The target was a MerR family transcriptional regulator from Desulfovibrionales.

Target sequence: MPYGGIRIVESELPIRSELLGWSQFIELTGLHPSRIGELIDMGWLEPVLSGEDYLFRKRDVYRLRKFQRLCQDFGLSSTGGSIIVDLLERIEVLEREVRQLRRLL

Starting nanobody, numbered sequentially along the chain: QVQLVETGGGLVQPGGSLRLSCTASGFTSTSGFMTWYRQAPGKQRELVAVIGINSGKTNYTDSVRGRFTISRDNTKNMVYLQMNSLKPEDTAVYYCNVNMTSSWGQGTQVTVSS

Predicted complex (target, then binder):
Amino acid sequence: MPYGGIRIVESELPIRSELLGWSQFIELTGLHPSRIGELIDMGWLEPVLSGEDYLFRKRDVYRLRKFQRLCQDFGLSSTGGSIIVDLLERIEVLEREVRQLRRLL
Amino acid sequence: QVQLVETGGGLVQPGGSLRLSCTASGFTSTSGFMTWYRQAPGKQRELVAVIGINSGKTNYTDSVRGRFTISRDNTKNMVYLQMNSLKPEDTAVYYCNVNMTSSWGQGTQVTVSS
Repeated sequence: MPYGGIRIVESELPIRSELLGWSQFIELTGLHPSRIGELIDMGWLEPVLSGEDYLFRKRDVYRLRKFQRLCQDFGLSSTGGSIIVDLLERIEVLEREVRQLRRLL
Repeated sequence: QVQLVETGGGLVQPGGSLRLSCTASGFTSTSGFMTWYRQAPGKQRELVAVIGINSGKTNYTDSVRGRFTISRDNTKNMVYLQMNSLKPEDTAVYYCNVNMTSSWGQGTQVTVSS
């Protein structure tokens, strides 16, 4: 399980304009469908189950492209790559929180 | 090439139960997900349930949650859909799929009427 705030809270439904269909998601990420299927199977990628199909968040395109680069650059397993992506996202959240607190001095 | 064969459909009264089966041949992956879809007359095909091949993790569309159960036979390339408390709005042709491929079986008809 990733460290708190790295993973976006899954209970909130995104607005429809931020969702992609399967074909668009494959095209934008550049990953093979079997690899995306693996990440869903692992529970790391959580599509939105809408009445017609699985839909995918636009922000997850960024996550998967980062995942792909890390796995390629460092020879990581899907498990290793997913953990690093989650940690990087947590760092981004914490940096944002620090900036906000500095504005309140 | 993945071939999908759906069976187990039929005519049933409201409140009844059916168990659908799906055989996926030509599929050898140890990871990914299998799905059930349904298509009512004049409507687009809609997702019903999902199961992870390795994880066994399931998810359901809200309209069937608590009534339908997706499962799979670990020793065979088979997936099942147990449908309980059936309603007339569940009437549709049911299809299974693997990793949302473009290949589809003929489906199996489920009709819920008194």

Every structure and outcome described here is a prediction, and none rests on a binding measurement.

The first step, V50W, underperformed the starting design in silico. Val50, in the binder's CDR2, had rested against the target's Tyr54, and with tryptophan there the complex could not be modelled reliably. The indole was probably too bulky for the space beside that ring.

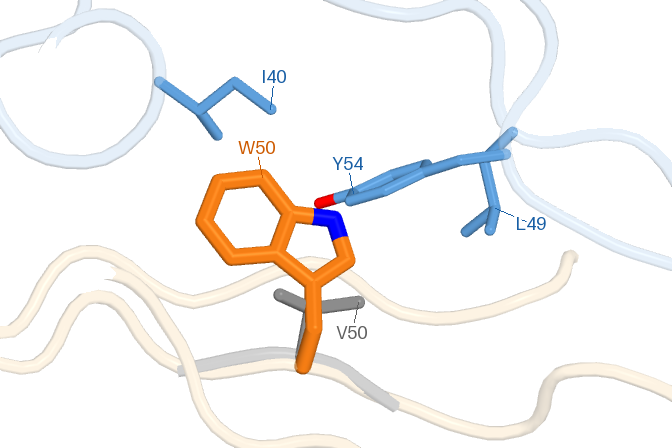
V50W overlaid on the parent pose near target Ile40, Leu49 and Tyr54, with the old side chain gray, the new one orange and target residues blue. Throughout, dashed lines are the polar contacts of just the one model drawn; the description keeps to bonds found in a majority of the models.

S31K also underperformed. The binder's Ser31, in CDR1, had lain against the target's Glu38. A lysine might have been expected to pair with that acid, but no dependable binding mode emerged, and the contacts did not show why.

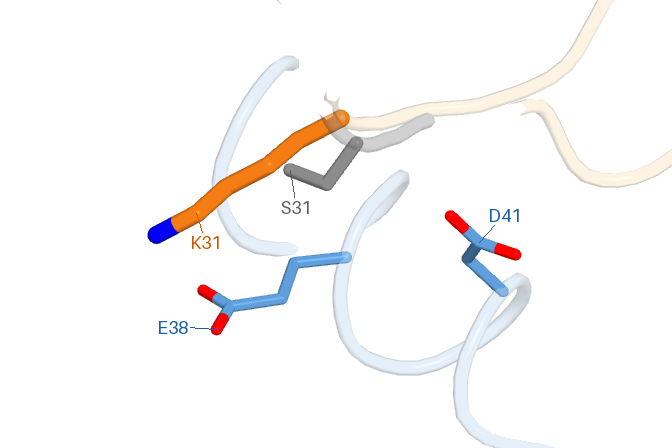
S31K overlaid on the parent pose, with target Glu38 and Asp41.

G32A+I53V+N99M underperformed as well and left the placement of the nanobody uncertain. In the binder, Gly32 had hydrogen-bonded through its backbone to the target's Asp41, Ile53 had grazed the same acid, and Asn99 of CDR3 had brushed target Trp22, Ser34 and Gly37. An added methyl might have disturbed the glycine's bond, but the three effects could not be separated.

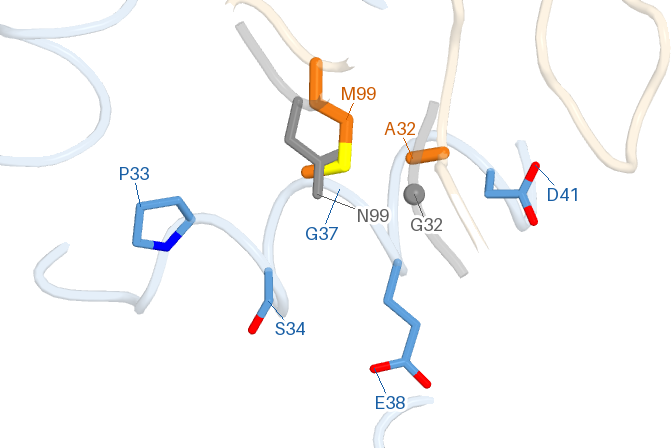
N99M and G32A near target Ser34, Gly37, Glu38 and Asp41.

G32R+F33M+N99D underperformed by a wide margin, with no credible complex. It put a long side chain on the bonding glycine, added a charge at binder position 99, and removed the Phe33 ring that had touched target Trp22, Gly37, Ile40 and Tyr54. Any of these could have been responsible.

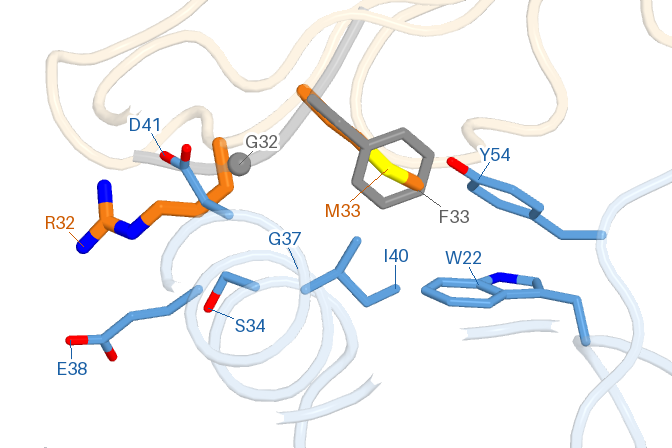
F33M and G32R overlaid on the parent pose, with target Trp22, Gly37, Ile40, Asp41 and Tyr54.

K57R+N59M+N99Q outperformed the starting design in silico and became the parent sequence. The binder's Arg57 settled against target Gly43, which the lysine had only skimmed. Met59 kept the asparagine's contact with target Leu49, plausibly as a better nonpolar partner, while Gln99 stayed as peripheral as Asn99. In the framework, Gln44 reached the target's Glu52, and the backbone hydrogen bond of Leu47 moved from target Glu52 to Gly51. The gain could be assigned only to the set.

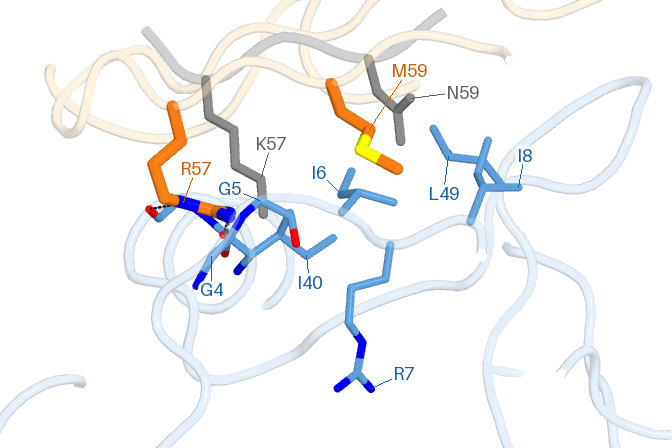
K57R and N59M, with target residues including Ile40, Asp41 and Leu49.

F33V outperformed that parent sequence and was carried forward. Of the target residues the phenylalanine had touched, valine kept only Ile40. The binder's Leu47 regained its backbone bond to target Glu52, and Ser31 eased away from target Glu38. A compact nonpolar group may have let the surfaces sit together more comfortably, even though it touched less.

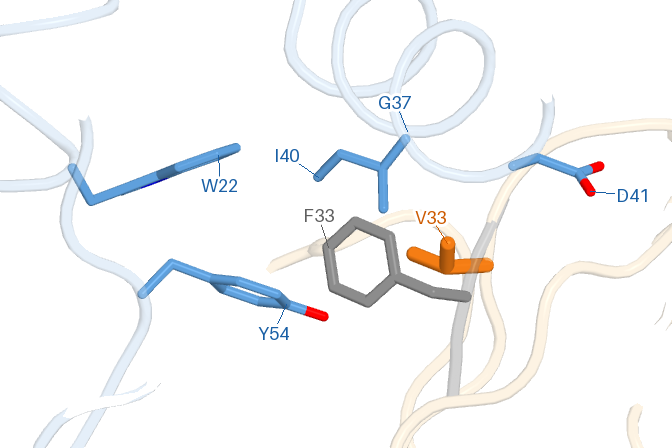
F33V beside target Trp22, Gly37, Ile40 and Tyr54.

With I53D, the design heavily underperformed. In the parent sequence, the backbone of binder Ile53 now hydrogen-bonded to target Asp41, whereas the variant had no trustworthy pose. Placing one carboxylate beside another probably caused repulsion just where CDR2 gripped the target.

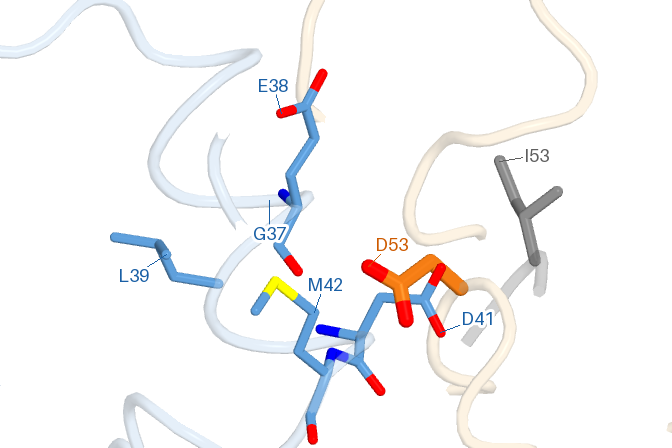
I53D overlaid on the parent pose, with target Glu38, Asp41 and Met42.

T35S+S55R+G56Q likewise underperformed badly, and its docking was unresolved. The binder's Thr35 had hydrogen-bonded to target Tyr54, and Gly56 had made no lasting contact. Ser55 had fitted closely against target Asp41, bonding to both its side chain and its backbone. Arginine offered a complementary charge but perhaps could not reproduce that short-range geometry, although this step did not isolate it.

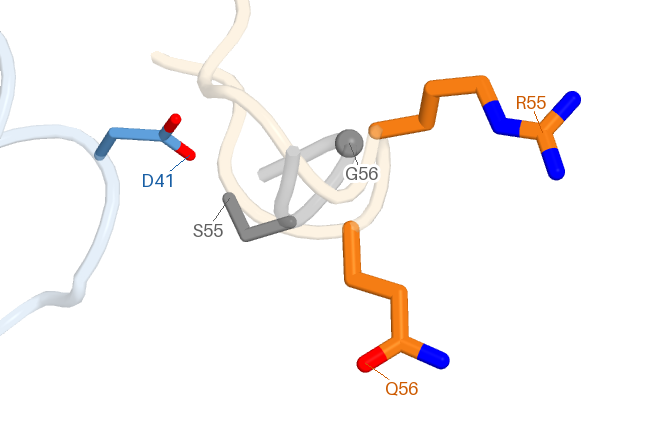
S55R and G56Q overlaid on the parent pose, with target Asp41.

G52T underperformed in silico. The binder's Gly52 had made only glancing contact with target Asp41, while the threonine pressed against target Ile40 in a different binding pose. The new contact was no advantage, which suggested that the original arrangement left little room for a side chain here.

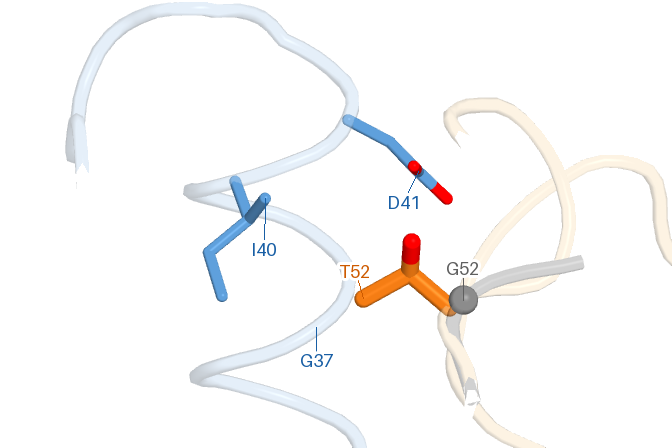
G52T near target Gly37, Ile40 and Asp41, with the earlier binder overlaid on the new pose.

S31T+G32E+V33H underperformed severely, giving no convincing complex. Three consecutive CDR1 residues changed: the serine at the edge of target Glu38 and Asp41, the glycine bonded to Asp41, and the valine against Ile40. An acid next to acids and a polar ring next to an aliphatic side chain were both plausible liabilities.

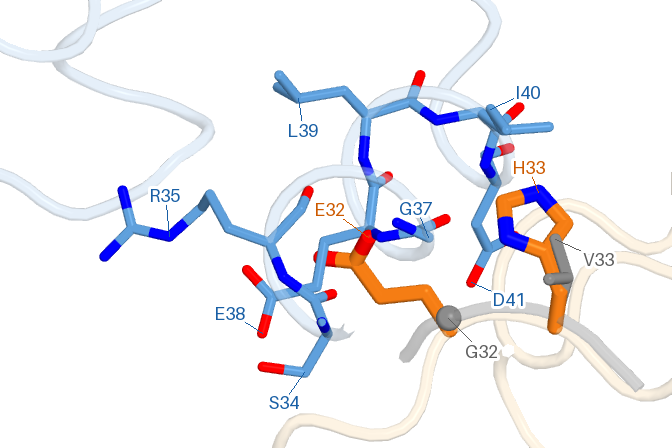
V33H and G32E overlaid on the parent pose, with target Glu38, Ile40 and Asp41.

R57S performed on a par with the parent sequence and was not kept. In the parent's model at this stage, binder Arg57 only brushed target Ile40, Asp41 and Gly43, and serine made no persistent contact. The long, charged side chain therefore seemed dispensable in this background.

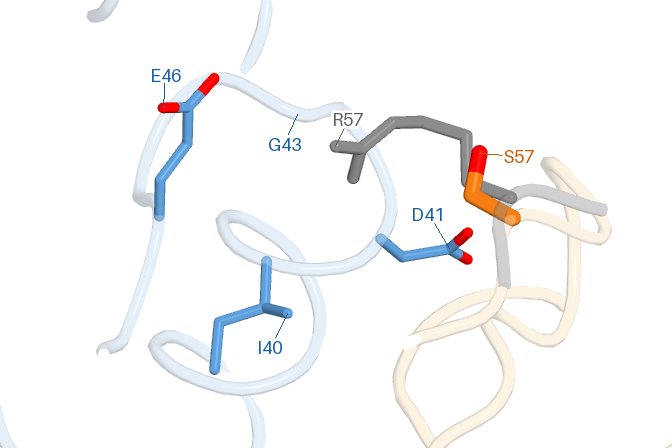
R57S near target Ile40, Asp41, Gly43 and Glu46.

S31A+G52S+S55T greatly underperformed, and the nanobody found no well-defined position. All three binder residues had bordered target Asp41, with Ser31 and Gly52 touching it lightly and Ser55 hydrogen-bonding to it. The mutations looked conservative, but extra atoms at 52 or a branch at 55 may have crowded the acid.

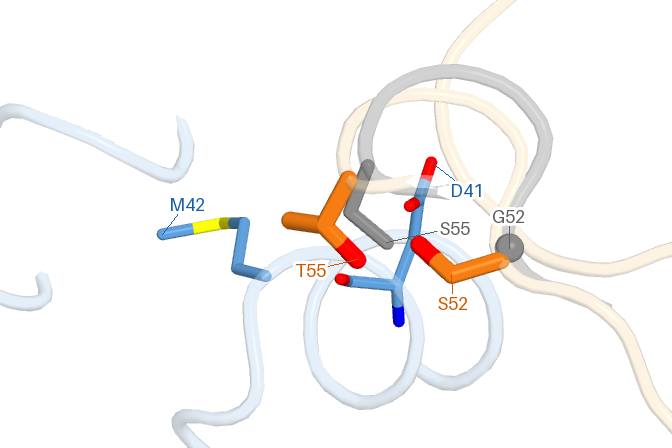
S55T and G52S overlaid on the parent pose, with target Asp41 and Met42.

G32N+V50I+G52E also underperformed by a large margin, without a reliable pose. Both binder glycines next to target Asp41 gained side chains, one of them acidic, and the valine against target Tyr54 grew. Crowding or repulsion could have explained the result.

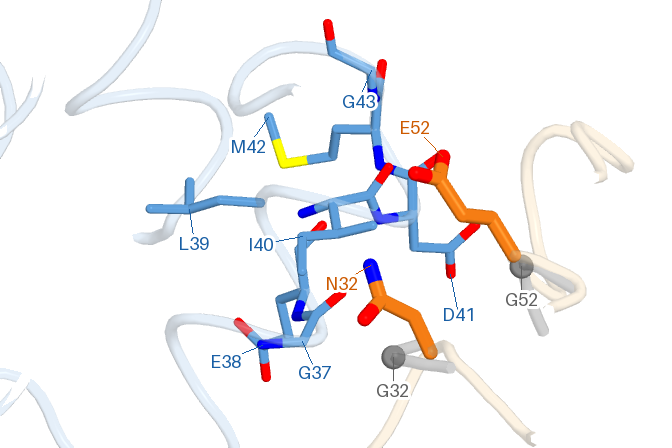
G32N and G52E overlaid on the parent pose, with target Glu38, Ile40 and Asp41.

T35S on its own outperformed the parent sequence in silico and replaced it. The binder's Thr35 had hydrogen-bonded to target Tyr54, but serine merely grazed the tyrosine, and binder Met59 gained a contact with target Pro47. Removing a methyl may have permitted a small, favorable adjustment. The result also pointed to S55R, G56Q or the combination as the trouble in the earlier step containing T35S.

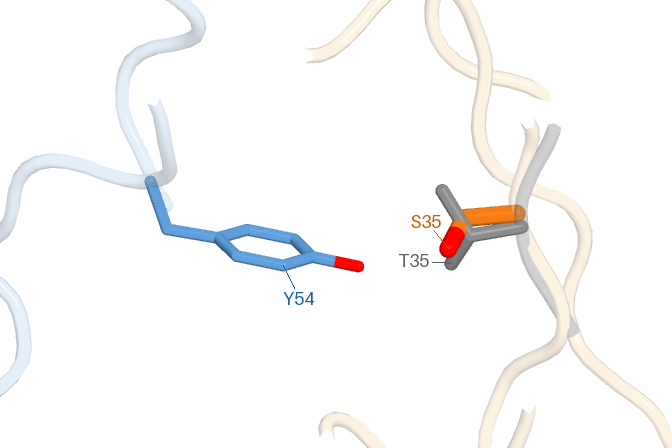
T35S beside target Tyr54.

G32L markedly underperformed the new parent sequence. The backbone bond from binder Gly32 to target Asp41 gave way to a complex that could not be placed with any certainty. This step isolated position 32, and it agreed with every combination that had altered it. The loop probably needed glycine's small size or backbone freedom to approach the target helix.

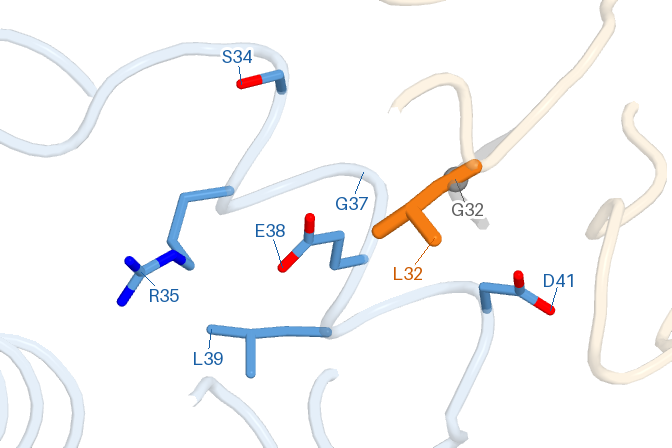
G32L overlaid on the parent pose, with target Ser34, Gly37, Glu38 and Asp41.

G52N+R57Y+M59V strongly underperformed and yielded no dependable model. In the parent sequence, binder Arg57 now hydrogen-bonded to the backbone of target Ile40, and Met59 spanned target Pro47 and Leu49. Valine may have been too short for that span, but the step also replaced the arginine and filled the space at Gly52, beside target Asp41.

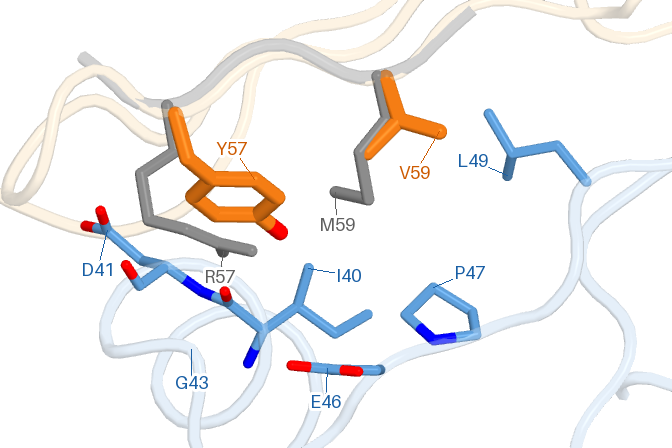
R57Y and M59V overlaid on the parent pose, with target Ile40, Gly43, Pro47 and Leu49.

N54F roughly matched the parent sequence, which stayed in place. Binder position 54 hydrogen-bonded to target Asp41 through its backbone both before and after. That probably explained why such a different side chain was tolerated.

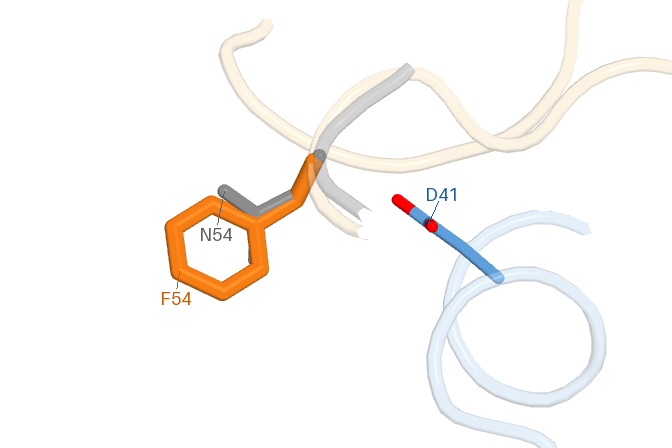
N54F beside target Asp41.

S31D+S55G+R57G underperformed sharply, with the binding mode left undetermined. It brought a binder acid close to target Glu38 and Asp41, removed the Ser55 hydroxyl from beside Asp41, and deleted the arginine that had bonded to target Ile40. Given the earlier tolerance of R57S, the first two were likelier causes, though the new glycines might also have loosened CDR2.

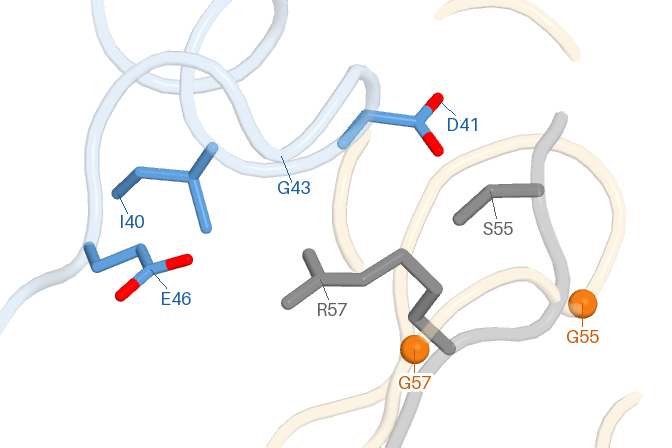
R57G and S55G overlaid on the parent pose, with target Ile40, Asp41 and Gly43.

V33N underperformed in silico by a wide margin. The binder's Val33 had nestled against target Ile40, and asparagine gave no credible pose. Since phenylalanine had supported a complex and valine had improved on it, this site appeared to prefer a nonpolar side chain to an amide of similar size.

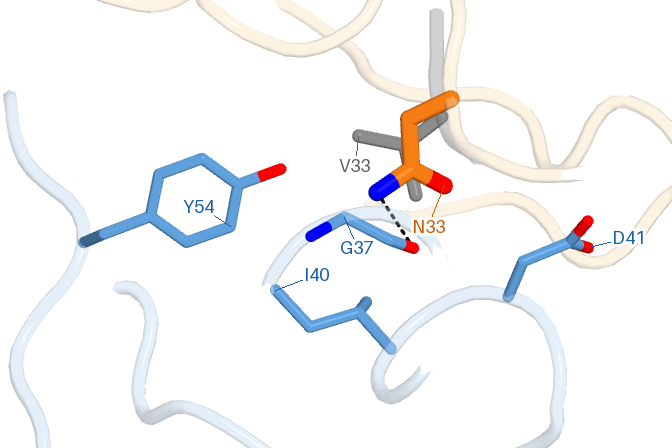
V33N near target Gly37, Ile40, Asp41 and Tyr54.

The best design carried F33V+T35S+K57R+N59M+N99Q. It far outperformed the starting nanobody in silico, although its interface was predicted with only moderate confidence.

Final sequence: QVQLVETGGGLVQPGGSLRLSCTASGFTSTSGVMSWYRQAPGKQRELVAVIGINSGRTMYTDSVRGRFTISRDNTKNMVYLQMNSLKPEDTAVYYCNVQMTSSWGQGTQVTVSS

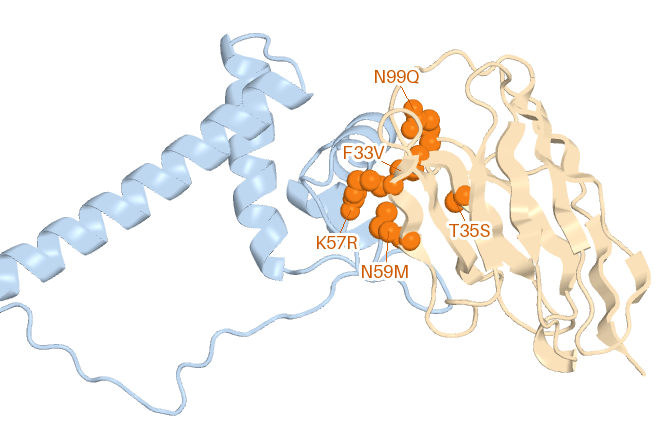
The whole final complex, with the target pale blue, the binder pale orange and the side chains that differ from the start as orange spheres.

The predictions favored a binder that held the target's helical Asp41 closely, using the backbones of Gly32 and Asn54 together with Ser55. Glycine was preferred at binder positions 32 and 52, while position 54 accepted a large ring. Serine looked the safest choice at 55, though it was only ever replaced in combinations.

Around target Ile40 and Tyr54, the models favored compact binder side chains: nonpolar valine at 33 and 50, and serine at 35. The binder's Met100 lay against target Trp22, Ile36, Ile40 and Tyr54, and Met59 covered Pro47 and Leu49, while the Arg57 side chain appeared optional. The framework also took part, with Tyr37 bonded to target Asp53, Leu47 along Leu49 and Glu52 to Tyr54, Glu46 against Glu52, and Thr61 against Leu49. These framework residues and Met100 were never varied.

The predictions argued against bulk at binder positions 32, 50 and 52, a polar residue at 33, lysine at 31, and an acid at 53, next to the target's Asp41.